Side-chain replacements in a minibinder against a YkgJ family protein

The target is a YkgJ family cysteine cluster protein from a marine sediment metagenome.

Target sequence: MASATEMISSSEMHHRQGERAMPKNSTTDTGKRDICRKVCKARCCRYVTVQIKAPKMKADFDELSWFLGHENISVYFEGRRWHVELRTRCKHLNRGNLCSIYETRPLVCRSYDVEECEYPARPKHDLQFDTQEKFDRWWNGKRERERRRRRRRARAARSG

Starting binder sequence: GVRRRVERKYRIAQRALALYQQGKITADEAYEIIQEQSDEAVTLLLDEDEDAEYTERIFQKFRNLKDALDQ

Backbone model:
């Protein structure tokens, strides 16, 4: 489950993306804030996720397509569960990519370790749907594969 | 069957990463290919209700390819 607040320092925290170089969390809150500001740009403060029931019926998939017709919505599958991601800015995120209530932030934010900070530029979910068009193509393709399997089974049964 | 098709998709994704590492395509181009193959492979595994341990290994292999793009 992706979450939590991250910090970035100025020039001292030169964390090159793509090098996997992220300091281990053995530093003060100042070090964590520097990472959020410079490295990850407070990515975890710019979305929330909602776990949903796995879609099974046509109506379930139609509803997910409808969600994806809205801006700032993604649907993804990870950890064998389905999620809707809503990209929305936390009210407490200031212009310096720091949390204005850092010392009293909610438990979910406080439990996040620096080593687990989300600084990748791209999602790594097992199924990723950022657009309605991608989801609709995927769902139509899934339906077509299932129809082909049913036709093959029906032909085999008639031949046997 | 299903495993051979999944492994073929993984090899296509591996090639995309290699092309990025050779400077022949951008990280975004590689990501789109890798994620497309991952989406298709995951879909096949779930549709066929494949073995859970094998399925999780495949999920992790694709995640590792995506991790490598961020290096």
């Amino acid at each position: 489950m992706a979450s939590a607040t991250e910090m970035i320092s100025s020039s001292e925290m030169h964390h090159r993306q793509g090098e996997r170089a992220m300091p281990k969390n053995s530093t003060t809150d100042t070090g964590k804030r520097d990472i959020c500001r410079k490295v990850c740009k407070a990515r975890c403060c710019r979305y929330v996720t909602v776990q949903i029931k796995a879609p099974k019926m046509k109506a379930d998939f139609d509803e997910l397509s409808w969600f994806l017709g809205h801006e700032n919505i993604s649907v993804y599958f990870e950890g064998r569960r389905w999620h809707v991601e809503l990209r929305t800015r936390c009210k407490h995120l200031n212009r310096g990519n720091l949390c204005s209530i850092y010392e009293t932030r909610p438990l979910v934010c406080r439990s996040y370790d620096v080593e687990e900070c989300e600084y990748p530029a791209r999602p790594k979910h097992d199924l990723q749907f950022d657009t309605q068009e991608k989801f609709d193509r995927w769902w139509n393709g899934k339906r077509e594969r299932e129809r082909r399997r049913r036709r093959r089974r029906a032909r085999a049964a008639r031949s046997g | 069957g299903v495993r051979r098709r999944v492994e073929r998709k993984y090899r296509i994704a591996q090639r995309a990463l290699a092309l990025y590492q050779q400077g022949k395509i951008t990280a975004d181009e590689a990501y789109e290919i890798i994620q497309e193959q991952s989406d298709e492979a995951v879909t096949l595994l779930l549709d066929e209700d494949e073995d859970a341990e094998y399925t999780e290994r495949i999920f992790q292999k694709f995640r590792n390819l995506k991790d490598a793009l961020d290096q």

All structures and outcomes described here are computed predictions, and none has been measured in an experiment.

The first design makes two replacements in the binder's third helix, Phe59 to Lys and Lys66 to Ile. The modelled interface improves. Phe59 lay against target Phe77 and Asp126, whereas Lys59 leaves Phe77 and adds a salt bridge to Asp126. Ile66 still rests on target Lys124 but lacks the hydrogen bonds that Lys66 made to the backbone of target Lys124 and His125. Elsewhere, binder Glu36 and Glu40 gain salt bridges to target Arg137 and Arg145, while binder Val42 loses some packing and binder Asp70 loses its bridge to target Lys124. This design alone cannot divide the credit between the replacements, and both are carried forward.

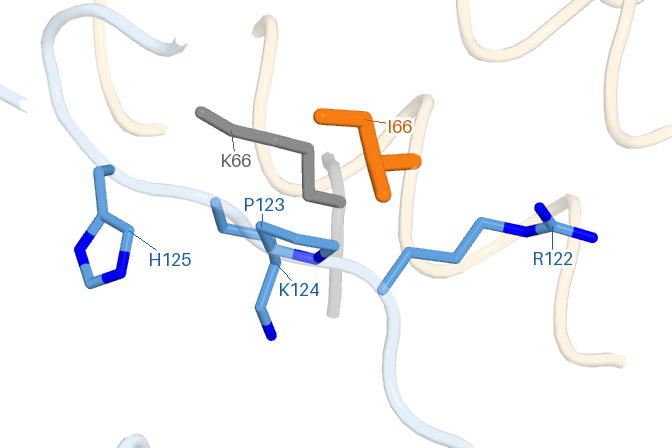
Lys66 to Ile beside target Arg122, Pro123, Lys124 and His125, with the old side chain in gray, the new one in orange and the target's residues in blue. In every panel, a dashed line is a polar contact in that particular model; the text follows the consensus of the predictions, so the two can differ.

Changing binder Ile66 to Trp is predicted to impair binding severely. Both side chains lie against target Lys124. Binder Asp70 regains its bridge to that lysine, but in the second helix Gln35 loses its hydrogen bond to the backbone of target His125, and Glu36 and Thr43 lose packing against target Lys134 and Lys142. The bulky ring may shift how the binder sits, though these changes hardly explain so large a loss. Ile66 stays.

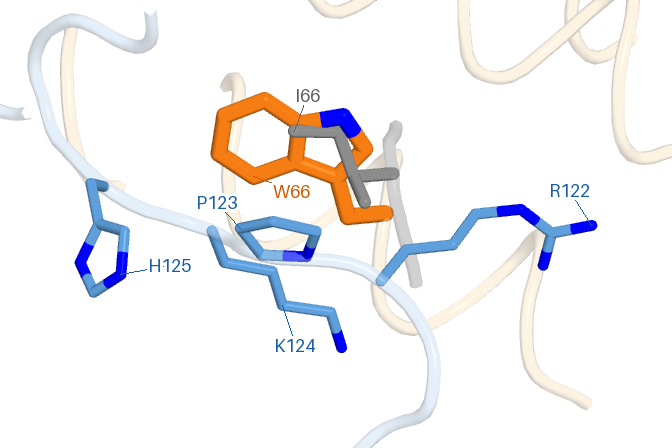
Ile66 to Trp, with target Arg122, Pro123, Lys124 and His125.

The next design changes Asp39 to Ala in the binder's second helix, and the modelled interface deteriorates. Asp39 sat against target Leu127, made a hydrogen bond to the backbone of target Gln128 and paired with target Lys134. Alanine makes neither polar contact and only grazes the target. Binder Tyr31 and Val42 also lose packing against target Pro123 and Leu127. A methyl group seems too little to hold this target strand, and Asp39 is retained.

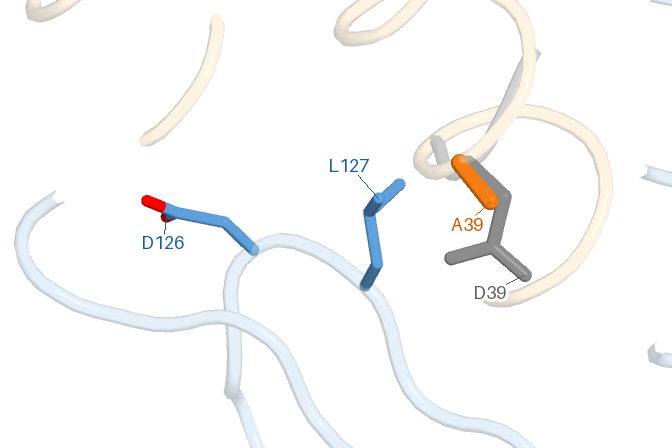
Asp39 to Ala near target Asp126 and Leu127, with the old binder laid onto the new pose.

At the same binder position, Asp39 to Asn is predicted to improve binding. Asparagine keeps the contact with target Leu127 and the hydrogen bond to the Gln128 backbone, and it also reaches target Phe129. It gives up the salt bridge to target Lys134, which now pairs with binder Glu32. An amide can both donate and accept hydrogen bonds and costs less to bury than a carboxylate, which may suit a site so close to the target's backbone. This becomes the best design so far, carrying Asn39, Lys59 and Ile66.

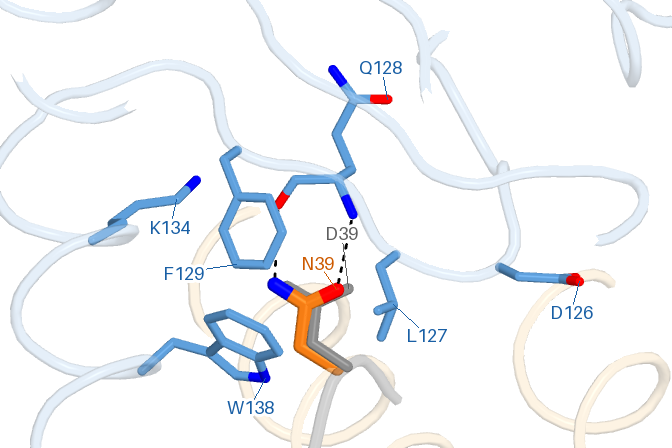
Asp39 to Asn among target Asp126, Leu127, Gln128, Phe129, Lys134 and Trp138.

Two replacements in the binder's second helix, Asp28 to Thr and Glu40 to Leu, leave the modelled interface about as good as before. Asp28 formed a salt bridge with target Arg122, which threonine only brushes. Glu40 paired with target Arg145, and leucine finds no lasting partner. Binder Leu69 comes to rest against target Arg122. Either the lost bridges matter little, as is common for exposed ion pairs, or the new packing offsets them. Neither replacement is kept.

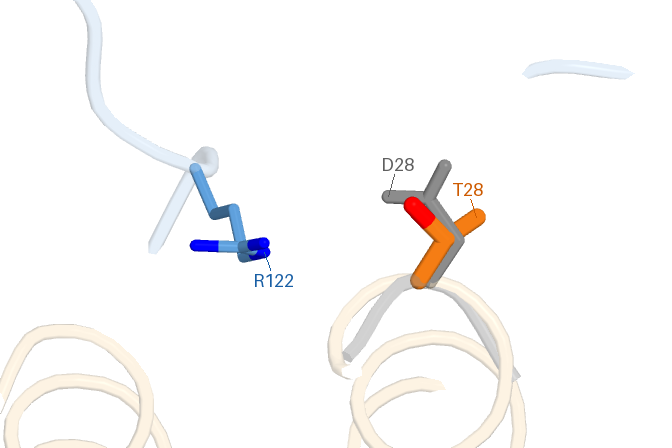
Asp28 to Thr, with target Arg122.

Combining binder Gln35 to Arg with Ala52 to Glu leaves predicted binding essentially unchanged. Arg35 lies against target Gln128, as glutamine did, and adds hydrogen bonds to the backbone of target Pro123 and His125. In the third helix, Glu52 forms a salt bridge with target Arg80 where alanine had no stable contact. The cost of ordering and desolvating these flexible side chains may cancel what they add. The best design so far stands.

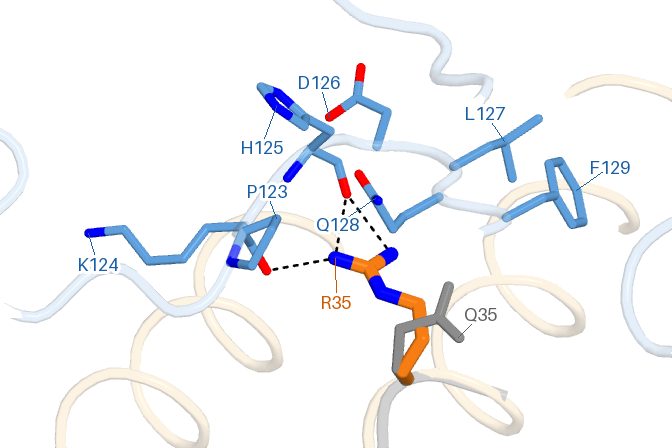
Gln35 to Arg along the target segment from Pro123 to Phe129.

With binder Glu32 to Trp and Asp70 to Trp, the modelled interface deteriorates. Glu32 paired with target Lys134 while sitting near the like charge of target Asp130, and Trp32 instead spreads over target Gln128, Phe129, Asp130 and Lys134. Near the end of the third helix, Trp70 trades a salt bridge with target Arg122 for packing against it. Large rings may be a poor exchange for charge pairs on this polar surface, but neither replacement can be blamed alone. Both are dropped.

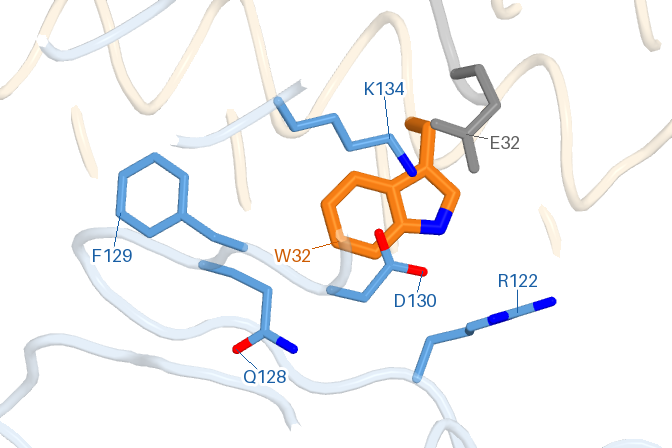
Glu32 to Trp, with target Arg122, Gln128, Phe129, Asp130 and Lys134.

The next design pairs Asn39 to Asp with Gln71 to Ser at the binder's C terminus, and the combination is predicted to impair binding. Asp39 recovers the bridge to target Lys134, binder Glu32 loses it, and position 39 no longer lies against target Phe129. Position 71 has no persistent target contact with either side chain. Since the earlier single replacement favored Asn over Asp, position 39 is the likelier cause. Asn39 and Gln71 stay.

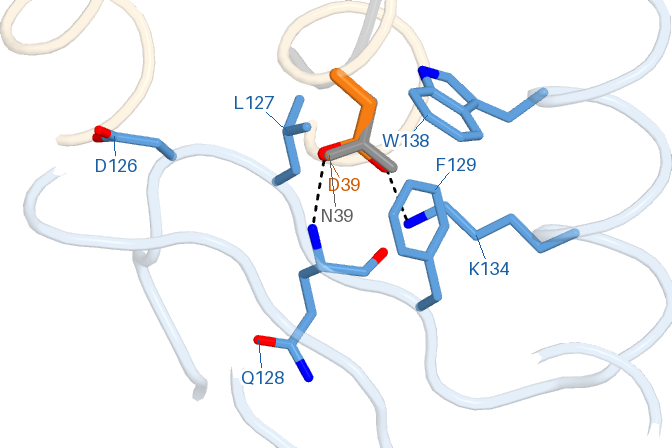
Asn39 to Asp, with target Asp126 to Phe129, Lys134 and Trp138.

When binder Asn39 is changed to Ile, the modelled interface deteriorates. Isoleucine fits against target Leu127, Gln128 and Phe129, but the hydrogen bond to the Gln128 backbone is gone, and binder Glu36 loses its bridge to target Arg137. Alanine and isoleucine each lack that hydrogen bond and each fares worse than the residue it replaces. This suggests that the site needs a hydrogen bond as well as a close fit, preferably from a neutral group. Asn39 remains.

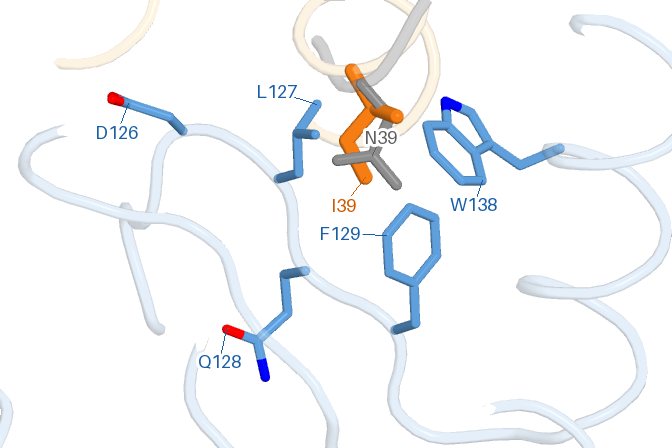
Asn39 to Ile, with target Asp126, Leu127, Gln128, Phe129 and Trp138.

Returning binder Lys59 to Phe is predicted to impair binding. Either residue lies against target Asp126, but only lysine forms a salt bridge with it, and no other contact changes. This isolates one replacement from the first design and supports the view that a positive charge suits this spot better than an aromatic ring. It does not show whether Ile66 also contributes. Lys59 is kept.

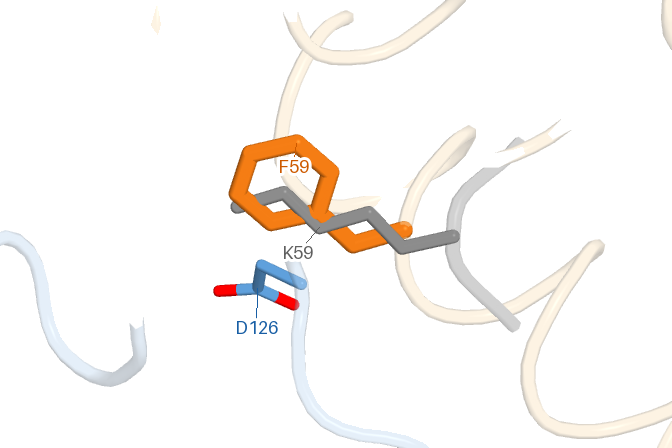
Lys59 to Phe, with target Asp126.

Binder Gln35 to Arg, now on its own, makes no appreciable difference to predicted binding. Arginine keeps the contact with target Gln128 and adds hydrogen bonds to the backbone of target Pro123, His125 and Asp126. The contacts do not explain why these bring no gain, and Gln35 stays.

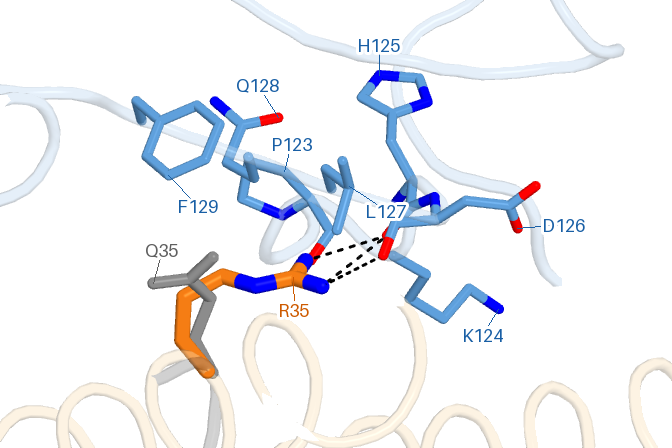
Gln35 to Arg, with target residues including Pro123, His125, Asp126 and Gln128.

With binder Ala52 to Glu alone, the modelled interface holds level. Neither side chain has a lasting contact with the target here. The bridge to target Arg80 seen in the paired design does not recur, so it is probably marginal. Ala52 is retained.

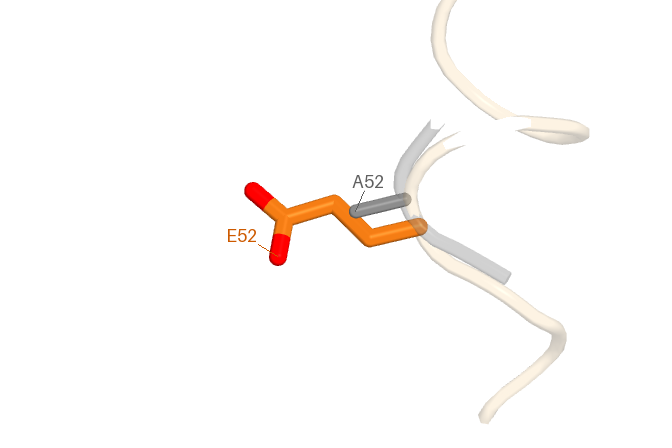
Ala52 to Glu, with no target residue close enough to be drawn.

Lys61 to Leu, in the binder's third helix, leaves predicted binding much the same. Neither residue engages the target, so the change from a charged to a hydrophobic side chain appears to fall outside the interface. It is not carried forward.

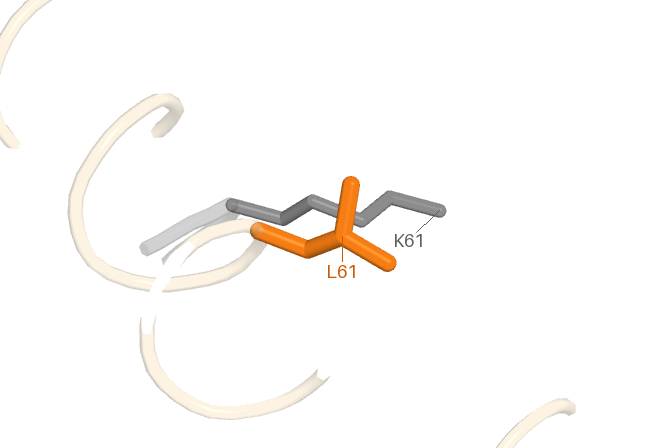
Lys61 to Leu, with no target residue near enough to show.

A design with binder Glu32 to Ser and Leu46 to Ala is predicted to bind about as well as the best design so far. Ser32 exchanges the salt bridge to target Lys134 for hydrogen bonding and removes the like charge near target Asp130. Ala46 gives up leucine's contact with target Phe77. Binder Gln35 gains a hydrogen bond to target Asp130, and binder Arg63 gains one to the backbone of target Lys124. Both replacements may be neutral, or a gain may hide a loss. Neither is adopted.

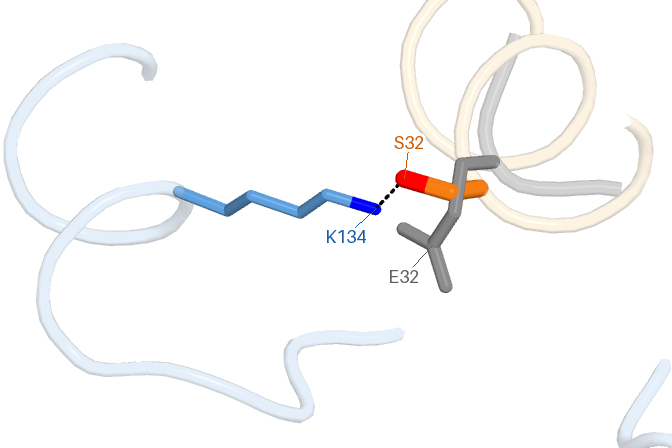
Glu32 to Ser, with target Lys134.

After binder Gln35 to Arg and Glu40 to Asp, the modelled interface neither improves nor deteriorates noticeably. Arg35 again bonds to the backbone of target Pro123 and His125. The shorter Asp40 loses the salt bridge to target Arg145 and only skims that residue and target Trp138. Since Arg35 alone is also neutral, the bridge probably contributes little. Gln35 and Glu40 remain.

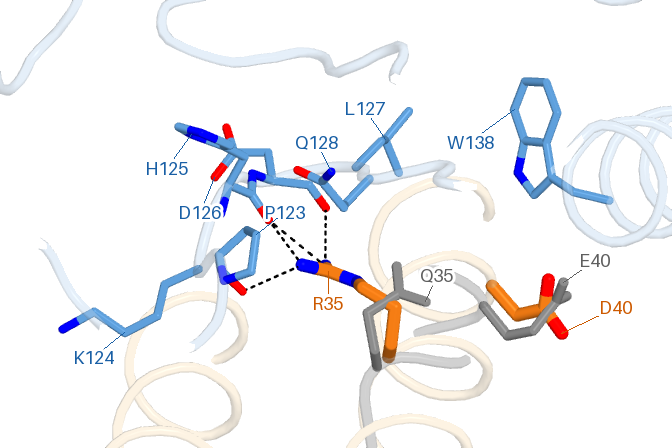
Gln35 to Arg and Glu40 to Asp, with target Pro123 to Gln128 and Trp138.

Gly1 to Ser, at the binder's N terminus, has no clear effect on predicted binding. Neither residue holds a contact with the target. Binder Gln35 picks up a hydrogen bond to target Asp130, with no evident link to the replacement. Gly1 stays.

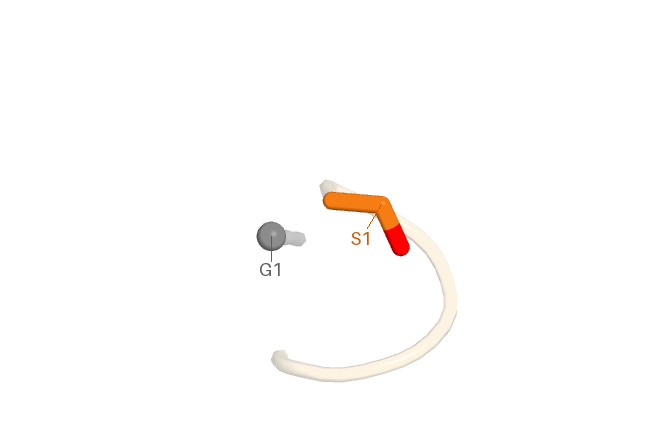
Gly1 to Ser, with no target residue within drawing distance.

Changing binder Asp28 to Ser leaves predicted binding about where it was. The salt bridge to target Arg122 gives way to a glancing contact, as it did with threonine. This bridge therefore looks dispensable, perhaps because binder Asp70 pairs with the same arginine. Asp28 is kept.

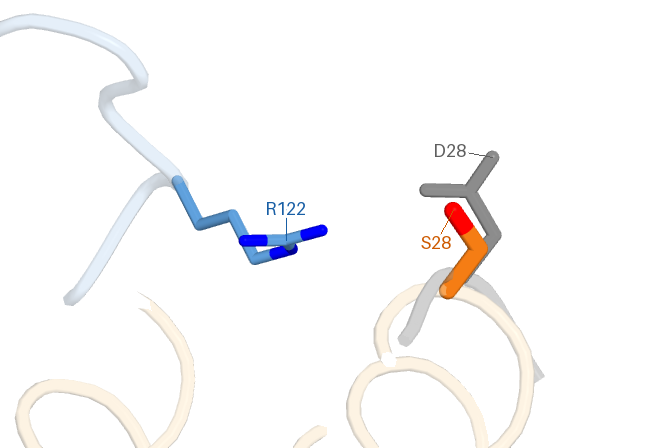
Asp28 to Ser, with target Arg122.

The best design overall carries Asp39 to Asn, Phe59 to Lys and Lys66 to Ile. Its modelled interface is greatly improved over that of the starting binder and is predicted with confidence.

Final binder sequence: GVRRRVERKYRIAQRALALYQQGKITADEAYEIIQEQSNEAVTLLLDEDEDAEYTERIKQKFRNLIDALDQ

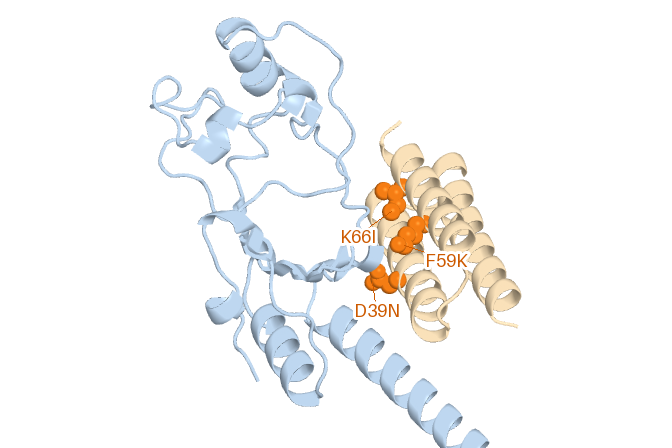
The whole final complex, with the target in pale blue, the binder in pale orange and the side chains that differ from the start as orange spheres.

The predictions favor a binder whose second and third helices cover the target segment from Arg122 to Phe129. The clearest preference is at binder position 39, for a compact, neutral amide that bonds to the backbone of target Gln128 while fitting against Leu127 and Phe129. Binder position 59 favors a positive side chain, which joins binder Arg63 in pairing with target Asp126. At binder position 66, beside target Lys124, isoleucine does far better than tryptophan, although its advantage over lysine is not tested separately.

Around these positions, the favored model sets binder Tyr31 against target Arg122 and the Pro123 backbone, Val42 against target Asp126 and Leu127, Thr43 against target Trp138, and Leu46 against target Phe77. Binder acids at positions 28, 32, 36, 40, 47, 48, 67 and 70 meet the target's lysines and arginines. Most of these supporting positions are not varied alone, and those at 28, 32, 40 and 46 tolerate at least one replacement, singly or as part of a pair.

The predictions argue against Ala, Ile or Asp at binder position 39, Phe at 59, Trp at 66, and tryptophans at 32 and 70 together. They show no benefit from the extra hydrogen bonds of Arg35 or from the replacements tried at binder positions 1, 52 and 61. They favor a well-fitted polar contact to the target's strand and a positive charge facing its Asp126, without added aromatic bulk nearby.